Mutations in a nanobody designed against a NUDIX domain protein

The target was a NUDIX domain-containing protein from Propionibacteriales, and the sequence used may represent a single domain of it.

Target sequence: MTNPKERAVAITIDDGQLLVILRRKDGRSYAVLPGGGIEPGESPREAVVRELREETHLEGHIERELWTIRHQDRRAHYFLVSVERSRLVLGDPEASSQSSSNVYQPTWVDTARVDDINLQPEELRSRLRELL

Starting nanobody sequence: QVQLQESGGGLVQAGGSLRLSCAASGSSISSYEMDWDRQAPGKQRELVATIFVIDTTLYADSVKGRFTISRDNAKNTVYLQMNSLKPEDTAVYYCNALSPSGPGVGESYWGQGTQVTVSS

Here is the predicted structure of the unmutated complex.
């Protein structure tokens, strides 16, 4: 398989905080939600739980499917996900590729501060603001 | 543009502690991601610690549990508390400010560095 065109993304809110991954790549800082490509034979629901576990070691429970957003030539399926909060642990390969020019940092962000982290993609922001 | 000046380096015995300071002028550090990097002789500069705009922190594995980055926005100063120092921590330590968004995104501003030498 070359490049997946379908992604699954978790919106995880607990105690007024949103789970994000802070990124620095090639001098650019931004935030993304946990998520990734849907693998062959995998449903979007399975993908979002798998990606959340891989990137944060949290076990997610899907509350509902929210929406689908097109970004460039790919579609992203967004799910509202609940977790029992535990220590965030960055998984591989992200953990082993950490450097000053390639940073991954899972973190809980106060929903009042979401506008401070350059959340991507930009199309997500208005929909997320209405949900919060 | 922000200007950065490091201080607090010096010679210390293994197991000792130092606190580095990075005083900023020209802009408030509250809107920057702030790093401490280090460069030992003959080696590439490496990231030691980051404090993000939202105050979450990240550390290189080699310093976790021993070093703590913090900032005081009122004093416009970033700190690196270094405990349980080892000879391999010997390096020039640099403070860096990175603008995470808006005009100037991706621009880095570096201090001149402060030497830390840890003797065995």
């Amino acid at each position: 398989m070359t490049n997946p065109k379908e992604r699954a993304v978790a919106i995880t809110i607990d105690d007024g905080q949103l789970l994000v991954i802070l990124r620095r790549k090639d001098g650019r800082s931004y935030a993304v939600l946990p998520g990734g490509g849907i693998e062959p034979g995998e449903s979007p629901r399975e993908a979002v739980v798998r990606e959340l576990r891989e990137e944060t070691h949290l076990e997610g429970h899907i509350e509902r499917e929210l929406w689908t957003i097109r970004h460039q030539d790919r579609r992203a399926h967004y799910f509202l996900v609940s977790v029992e909060r535990s220590r965030l642990v960055l998984g591989d390969p992200e953990a082993s590729s950490q450097s000053s020019s390639n940073v991954y940092q899972p973190t809980w962000v106060d929903t009042a501060r979401v506008d401070d982290i350059n959340l991507q993609p930009e199309e997500l922001r208005s929909r997320l603001r209405e949900l919060l | 543009q922000v200007q950065l000046q490091e201080s607090g380096g010096g010679l210390v015995q293994a197991g000792g502690s130092l606190r580095l300071s990075c005083a900023a002028s020209g802009s408030s550090i509250s809107s920057y991601e702030m790093d401490w990097d280090r460069q030992a002789p003959g080696k590439q500069r490496e990231l030691v610690a980051t404090i993000f705009v939202i105050d979450t922190t990240l550390y290189a594995d080699s310093v976790k549990g021993r070093f703590t980055i913090s900032r005081d926005n009122a004093k416009n100063t970033v700190y690196l508390q270094m405990n349980s120092l080892k000879p391999e921590d010997t390096a020039v330590y640099y403070c860096n400010a990175l603008s995470p968004s808006g005009p100037g995104v991706g621009e880095s501003y570096w201090g001149q560095g402060t030497q830390v030498t840890v003797s065995s």

The site on the target spanned strand residues L22, R24, R28, S29, V103, Q105, T107 and V109, helix residues D116, E122 and R125, and loop residues G27, S100, R113, I117, N118 and Q120. All structures and binding effects described here were predicted by computation, and none was measured.

Each trial mutated the parent sequence, meaning the best design up to that point. The first parent was the starting nanobody, which had no reliable placement on the target. Residues are numbered sequentially along each chain, without an antibody numbering scheme.

1. F52L replaced an aromatic ring in the binder's CDR2 with a smaller aliphatic side chain. F52 had no assignable contacts, since the parent's position was uncertain. The variant scored below the parent sequence and was dropped. It could not be placed reliably either, so no structural explanation was available.

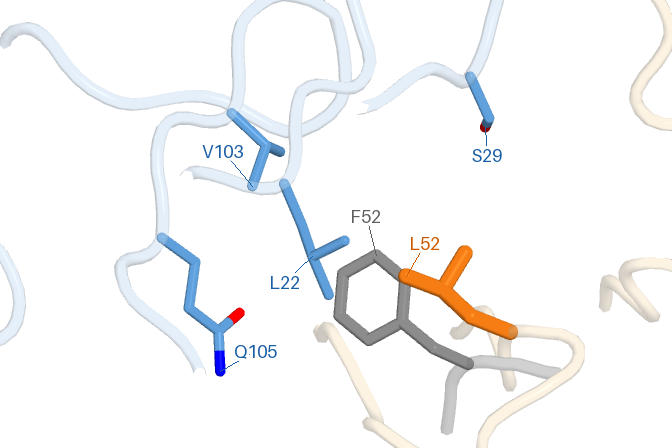
Binder mutation F52L, with the old side chain in gray, the new one in orange, and target residues L22, S29, V103 and Q105 in blue. In every panel, a dashed line is a polar contact in that particular model; the discussion ignores those that don't recur across predictions.

2. G106D put an acidic side chain on a CDR3 glycine that had no known partner on the target. Predicted binding was reduced, and G106 stayed. The binding mode remained uncertain. Aspartate restricts the backbone more than glycine and adds a charge, but nothing showed whether either effect mattered.

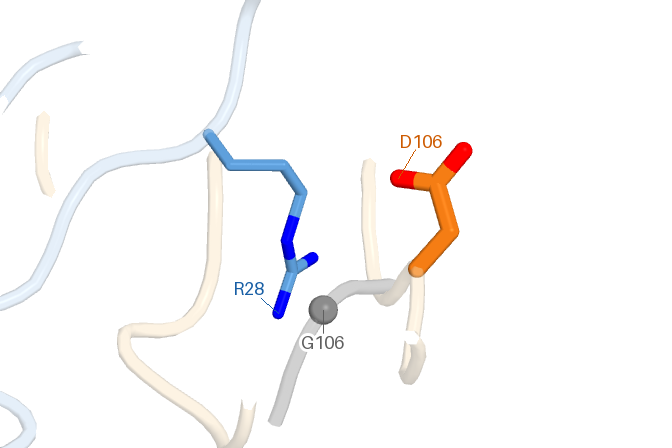
G106D near target R28, with the old binder laid onto the new pose.

3. F52L was tried again, now with I54W in CDR2 and L98Y in CDR3, which introduced large aromatic groups. None of the three old residues had defined contacts. The combination was predicted to impair binding and was not kept. With no dependable model of the complex, the loss could not be traced to any one mutation.

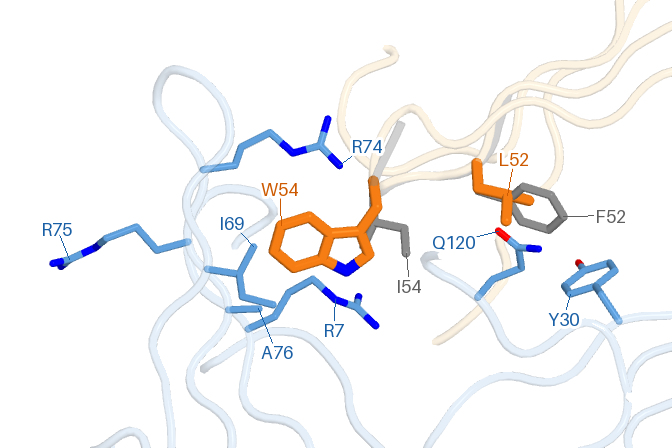
I54W and F52L among target residues including R7, Y30, I69, R74 and Q120, with the old binder laid onto the new pose.

4. V53I in CDR2 was combined with S101T and V105P in CDR3, all at positions whose contacts were unknown. This variant scored above the parent sequence and replaced it. The nanobody now had a defined position, with the I53 backbone hydrogen-bonded to target R113 and P105 resting against target R28, while T101 made no consistent contact. Isoleucine may have added useful nonpolar surface and proline may have stiffened CDR3, but their separate contributions were not tested.

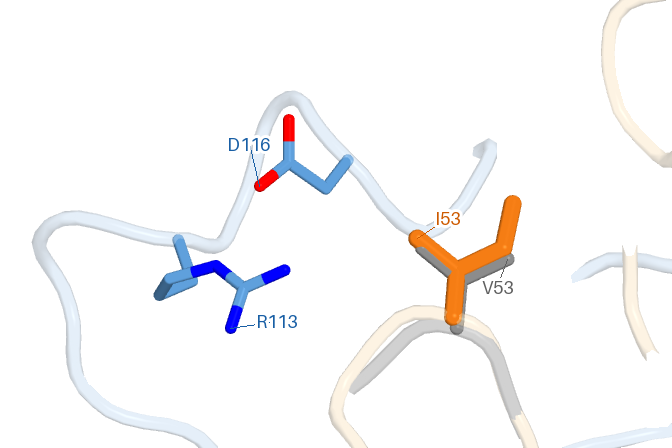
V53I beside target R113 and D116.

5. L58Q made a CDR2 side chain polar where leucine had lain against target V103. The mutation was predicted to impair binding severely and was discarded. The nanobody no longer had a reliable position on the target. An amide is a poor partner for valine's methyl groups, so the loss of a hydrophobic contact was the likely cause.

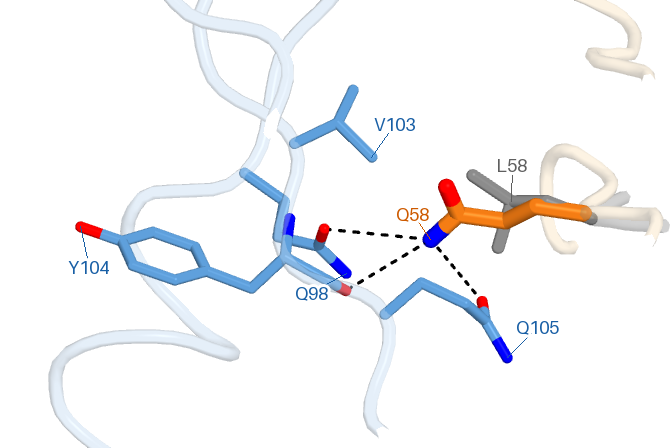
L58Q with target Q98, V103, Y104 and Q105.

6. T50E placed a longer, negatively charged side chain in CDR2, where threonine had only grazed target R24. The variant scored far below the parent sequence, which was retained. No trustworthy complex emerged, despite the opposite charges of glutamate and arginine. The space may have been too tight for glutamate, or its charge may have been buried without a well-aligned partner.

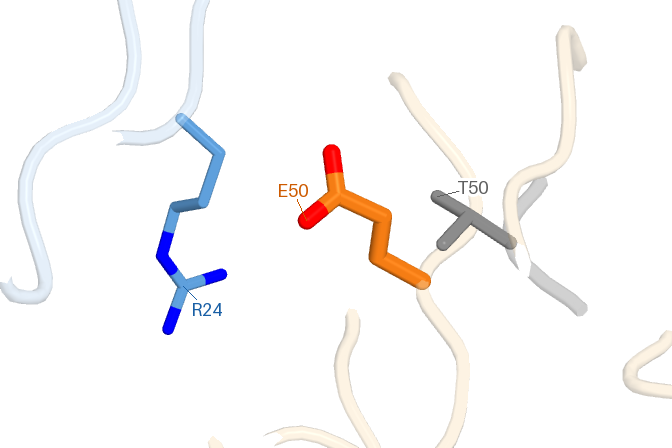
T50E next to target R24.

7. S99K exchanged a small CDR3 serine, which had no persistent contact with the target, for a long, positively charged lysine. Predicted binding was greatly improved, and K99 entered the parent sequence. The lysine made no persistent contact either, but contacts appeared elsewhere: binder I53 packed against target D116, and the backbones of binder T57 and G102 hydrogen-bonded to target Q105 and N118, respectively. The effect seemed indirect, perhaps through a change in CDR3 shape that let the whole binding face settle.

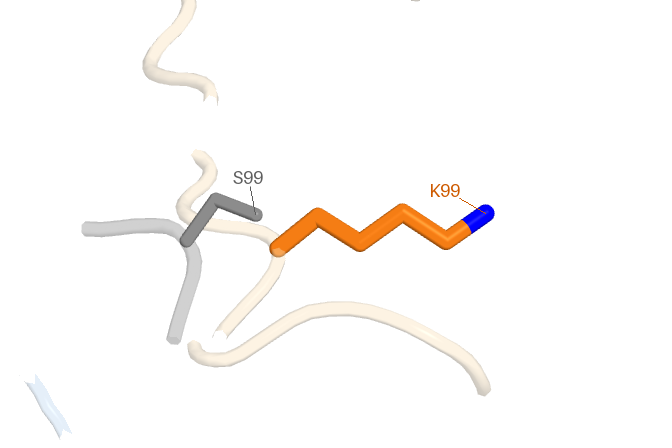
S99K in the binder, with no target residue close enough to be drawn.

8. E33V in CDR1 and P100I in CDR3 introduced branched hydrophobic side chains. E33 had formed a salt bridge with target R24 and a hydrogen bond to target S29, and P100 had leaned on the same serine. The double mutant was predicted to bind better, and both mutations were carried forward. V33 only brushed R24 and S29, while I100 lay against target N118. Binder framework residue L47 also gained packing with R24, as did binder T56 with target L22. This added packing may have outweighed the lost polar bonds, although neither mutation could be credited alone.

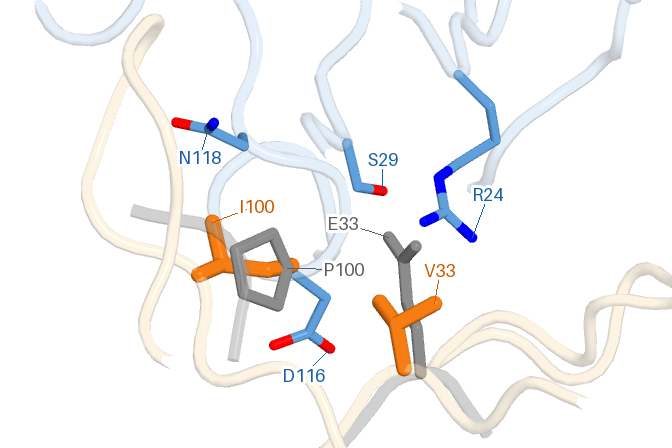
P100I and E33V with target R24, S29, D116 and N118.

9. T56W put the largest aromatic side chain at a CDR2 position where threonine had been in contact with target L22. By the model, the variant was far less likely to bind, so T56 was kept. The binding mode became uncertain. Although leucine generally suits a nonpolar partner, the indole ring probably needed more room than this part of the interface offered.

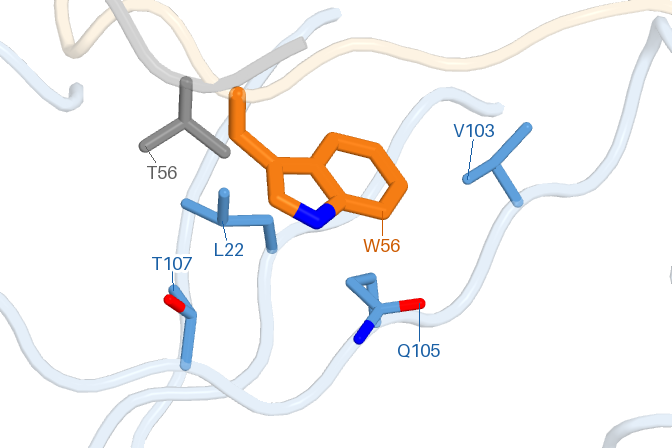
T56W with target L22, V103, Q105 and T107.

10. V33F enlarged a CDR1 side chain, while I54V and L58A shortened two in CDR2. V33 had lightly touched target R24 and S29, I54 had nestled against target V109, R113 and I117, and L58 had covered target V103 and Q105. Predicted binding was sharply reduced, and all three mutations were dropped. The variant could not be positioned with confidence. Crowding at 33 and lost hydrophobic packing at 54 or 58 were all plausible, and the trial did not separate them.

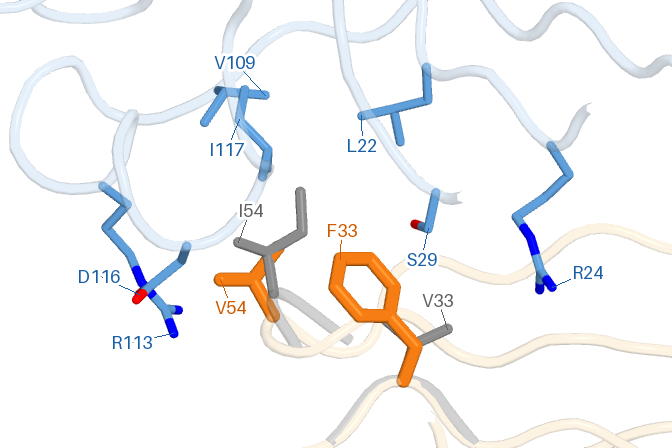
I54V and V33F with target L22, R24, S29, V109, R113 and I117, shown with the two binders superimposed.

11. L98S substituted a small polar residue for a CDR3 leucine that had made only glancing contact with target R24, G27, R28 and S29. It scored far below the parent sequence and was rejected. The complex lost its defined arrangement, a larger effect than those light contacts suggested. Leucine may have filled space at the base of CDR3 and supported the loop in a way that serine could not.

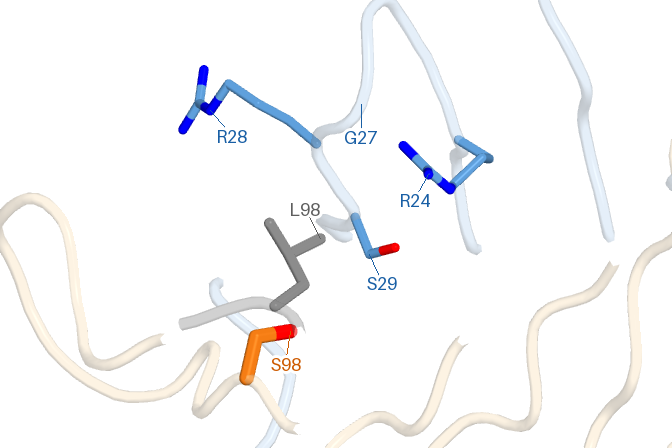
L98S with target R24, G27, R28 and S29.

12. I100N replaced the CDR3 isoleucine lying against target N118 with a polar residue of similar size. The mutation was predicted to improve binding and became part of the parent sequence. N100 packed against target S29 and hydrogen-bonded to its backbone, while its own backbone bonded to N118. The neighbouring binder T101 also gained a backbone hydrogen bond to target R125. The amide probably anchored the loop on this polar surface through a bond that an isoleucine side chain cannot make.

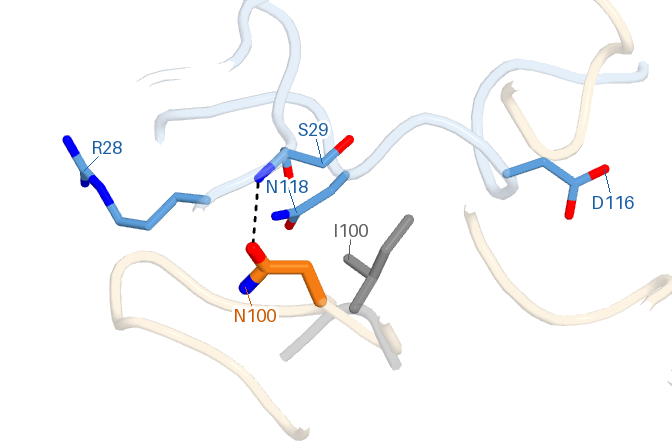
I100N with target R28, S29, D116 and N118.

13. I53K brought a positive charge into CDR2, where isoleucine had packed against target D116 and made a backbone hydrogen bond to target R113. The variant was predicted to bind far worse, and I53 remained. K53 preserved both interactions but formed no salt bridge with D116, and the bond from binder T101 to target R125 disappeared. These changes did not fully explain the size of the drop. Repulsion from R113, or the cost of partly burying a charge, may have contributed.

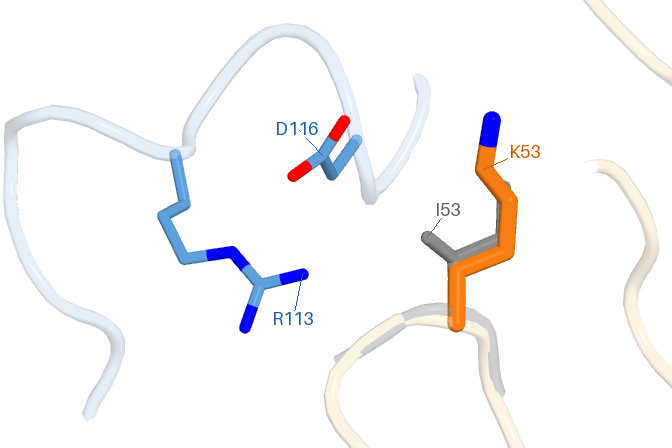
I53K beside target R113 and D116.

14. F52W enlarged the CDR2 aromatic ring that had sat against target L22 and R24. This variant scored below the parent sequence and was set aside. W52 kept those partners and also reached target R23, and binder N100 gained packing with target R28. However, the backbone hydrogen bonds from binder N100 to target N118 and from binder T101 to target R125 were lost. The larger ring may have shifted the nanobody enough to misalign CDR3.

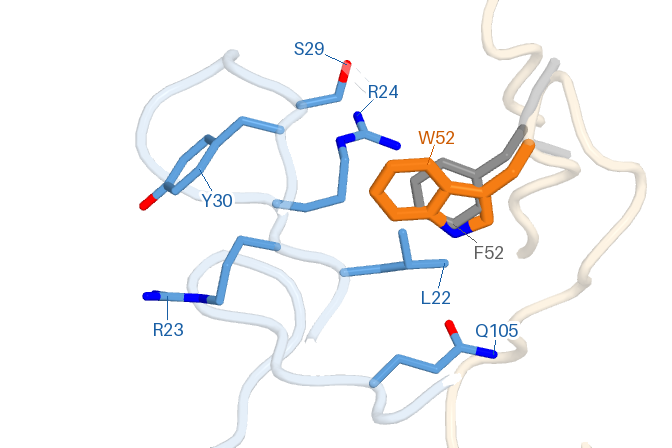
F52W with target L22, R23, R24, S29, Y30 and Q105.

15. P103N exchanged a CDR3 proline, whose backbone had hydrogen-bonded to target R28, for a more flexible polar residue. Predicted binding was reduced, leaving the parent sequence unchanged. N103 retained the R28 bond and added packing and a backbone hydrogen bond with target E122. Binder N100 now packed against target N118 but lost its backbone bond to it, and binder T101 lost its bond to target R125. Proline's rigidity had probably helped hold the preceding residues in place.

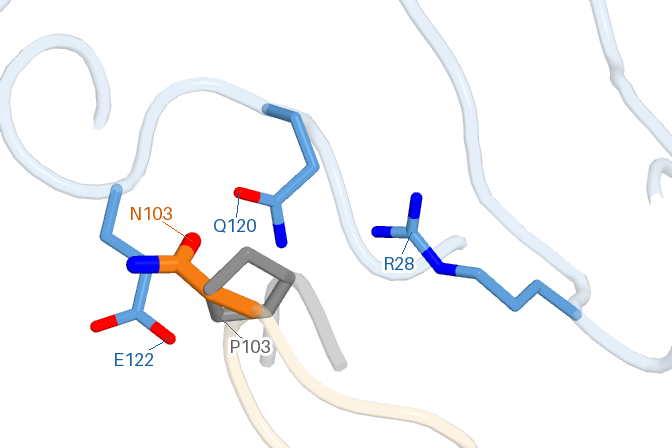
P103N with target R28, Q120 and E122.

16. P103H placed an imidazole ring at the same position, again removing the proline that had bonded through its backbone to target R28. The model made this variant less likely to bind, and it was not kept. H103 only skimmed target R28, Q120 and E122, and the backbone bonds of binder N100 and T101 were lost again. The same losses with two different replacements supported the inference that proline shaped the loop.

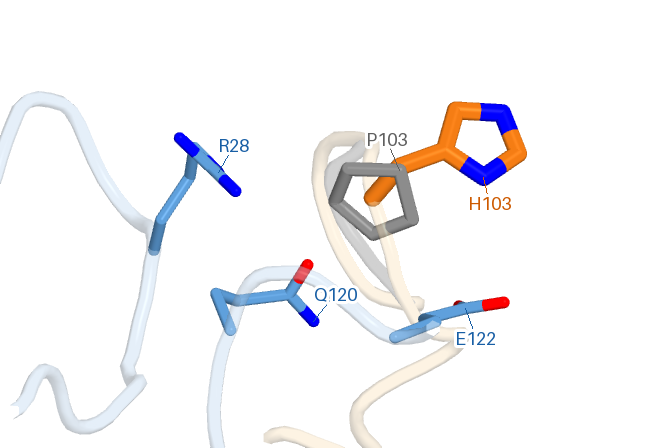
P103H with target R28, Q120 and E122.

17. N100L swapped an amide for a nonpolar side chain of similar shape. N100 had packed against target S29, hydrogen-bonded to the S29 backbone and used its own backbone to bond to target N118. The mutation was predicted to impair binding, so N100 stayed. L100 merely rested against N118, as isoleucine had, and binder T101 lost its bond to target R125. Both aliphatic residues had now scored below asparagine, suggesting that hydrogen bonding mattered more here than hydrophobic bulk.

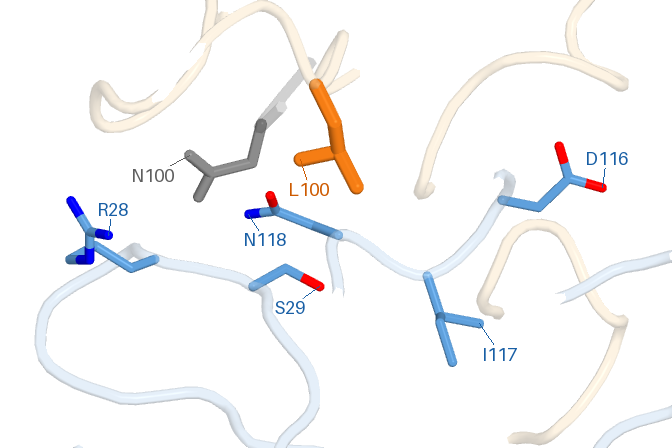
N100L with target R28, S29, D116, I117 and N118.

The best design overall came from trial 12 and differed from the start by E33V, V53I, S99K, P100N, S101T and V105P. It scored far above the starting nanobody, and its interface was predicted with confidence.

Final nanobody sequence: QVQLQESGGGLVQAGGSLRLSCAASGSSISSYVMDWDRQAPGKQRELVATIFIIDTTLYADSVKGRFTISRDNAKNTVYLQMNSLKPEDTAVYYCNALKNTGPGPGESYWGQGTQVTVSS

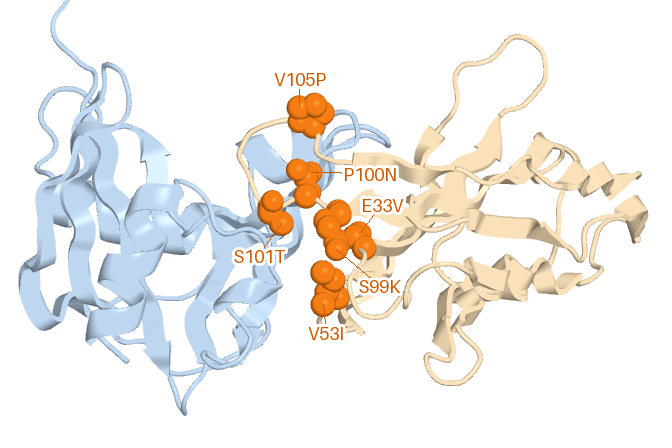
The whole final complex, with the target in pale blue, the binder in pale orange, and the side chains that differ from the start as orange spheres.

Against this target, the predictions favored a CDR2 with moderately sized, uncharged side chains. Binder F52 and T56 lay against target L22, L58 against target V103, and I54 against target V109, R113 and I117. Binder I53 packed against target D116, and the backbones of I53 and T57 bonded to target R113 and Q105. Target R24 was surrounded by binder L47 and F52, a hydrogen bond from T50 and a salt bridge from D35, although positions 35 and 47 were never varied. Valine was accommodated at binder position 33, against target S29.

In CDR3, the predictions favored a loop shaped for hydrogen bonding. That meant leucine at 98 against target R28 and S29, asparagine at 100 bonding to S29, and proline at 103, with the backbone from 100 to 103 engaging target N118, R125, Q120 and R28. Lysine at 99 was strongly preferred to serine, even without a lasting contact of its own.

The changes to avoid, by these predictions, were glutamate at binder position 50, lysine at 53, tryptophan at 52 or 56, polar replacements for the leucines at 58 and 98, aliphatic replacements for N100, and loss of the proline at 103. New local contacts did not improve predicted binding when they came at the expense of the CDR3 backbone bonds to target N118 and R125.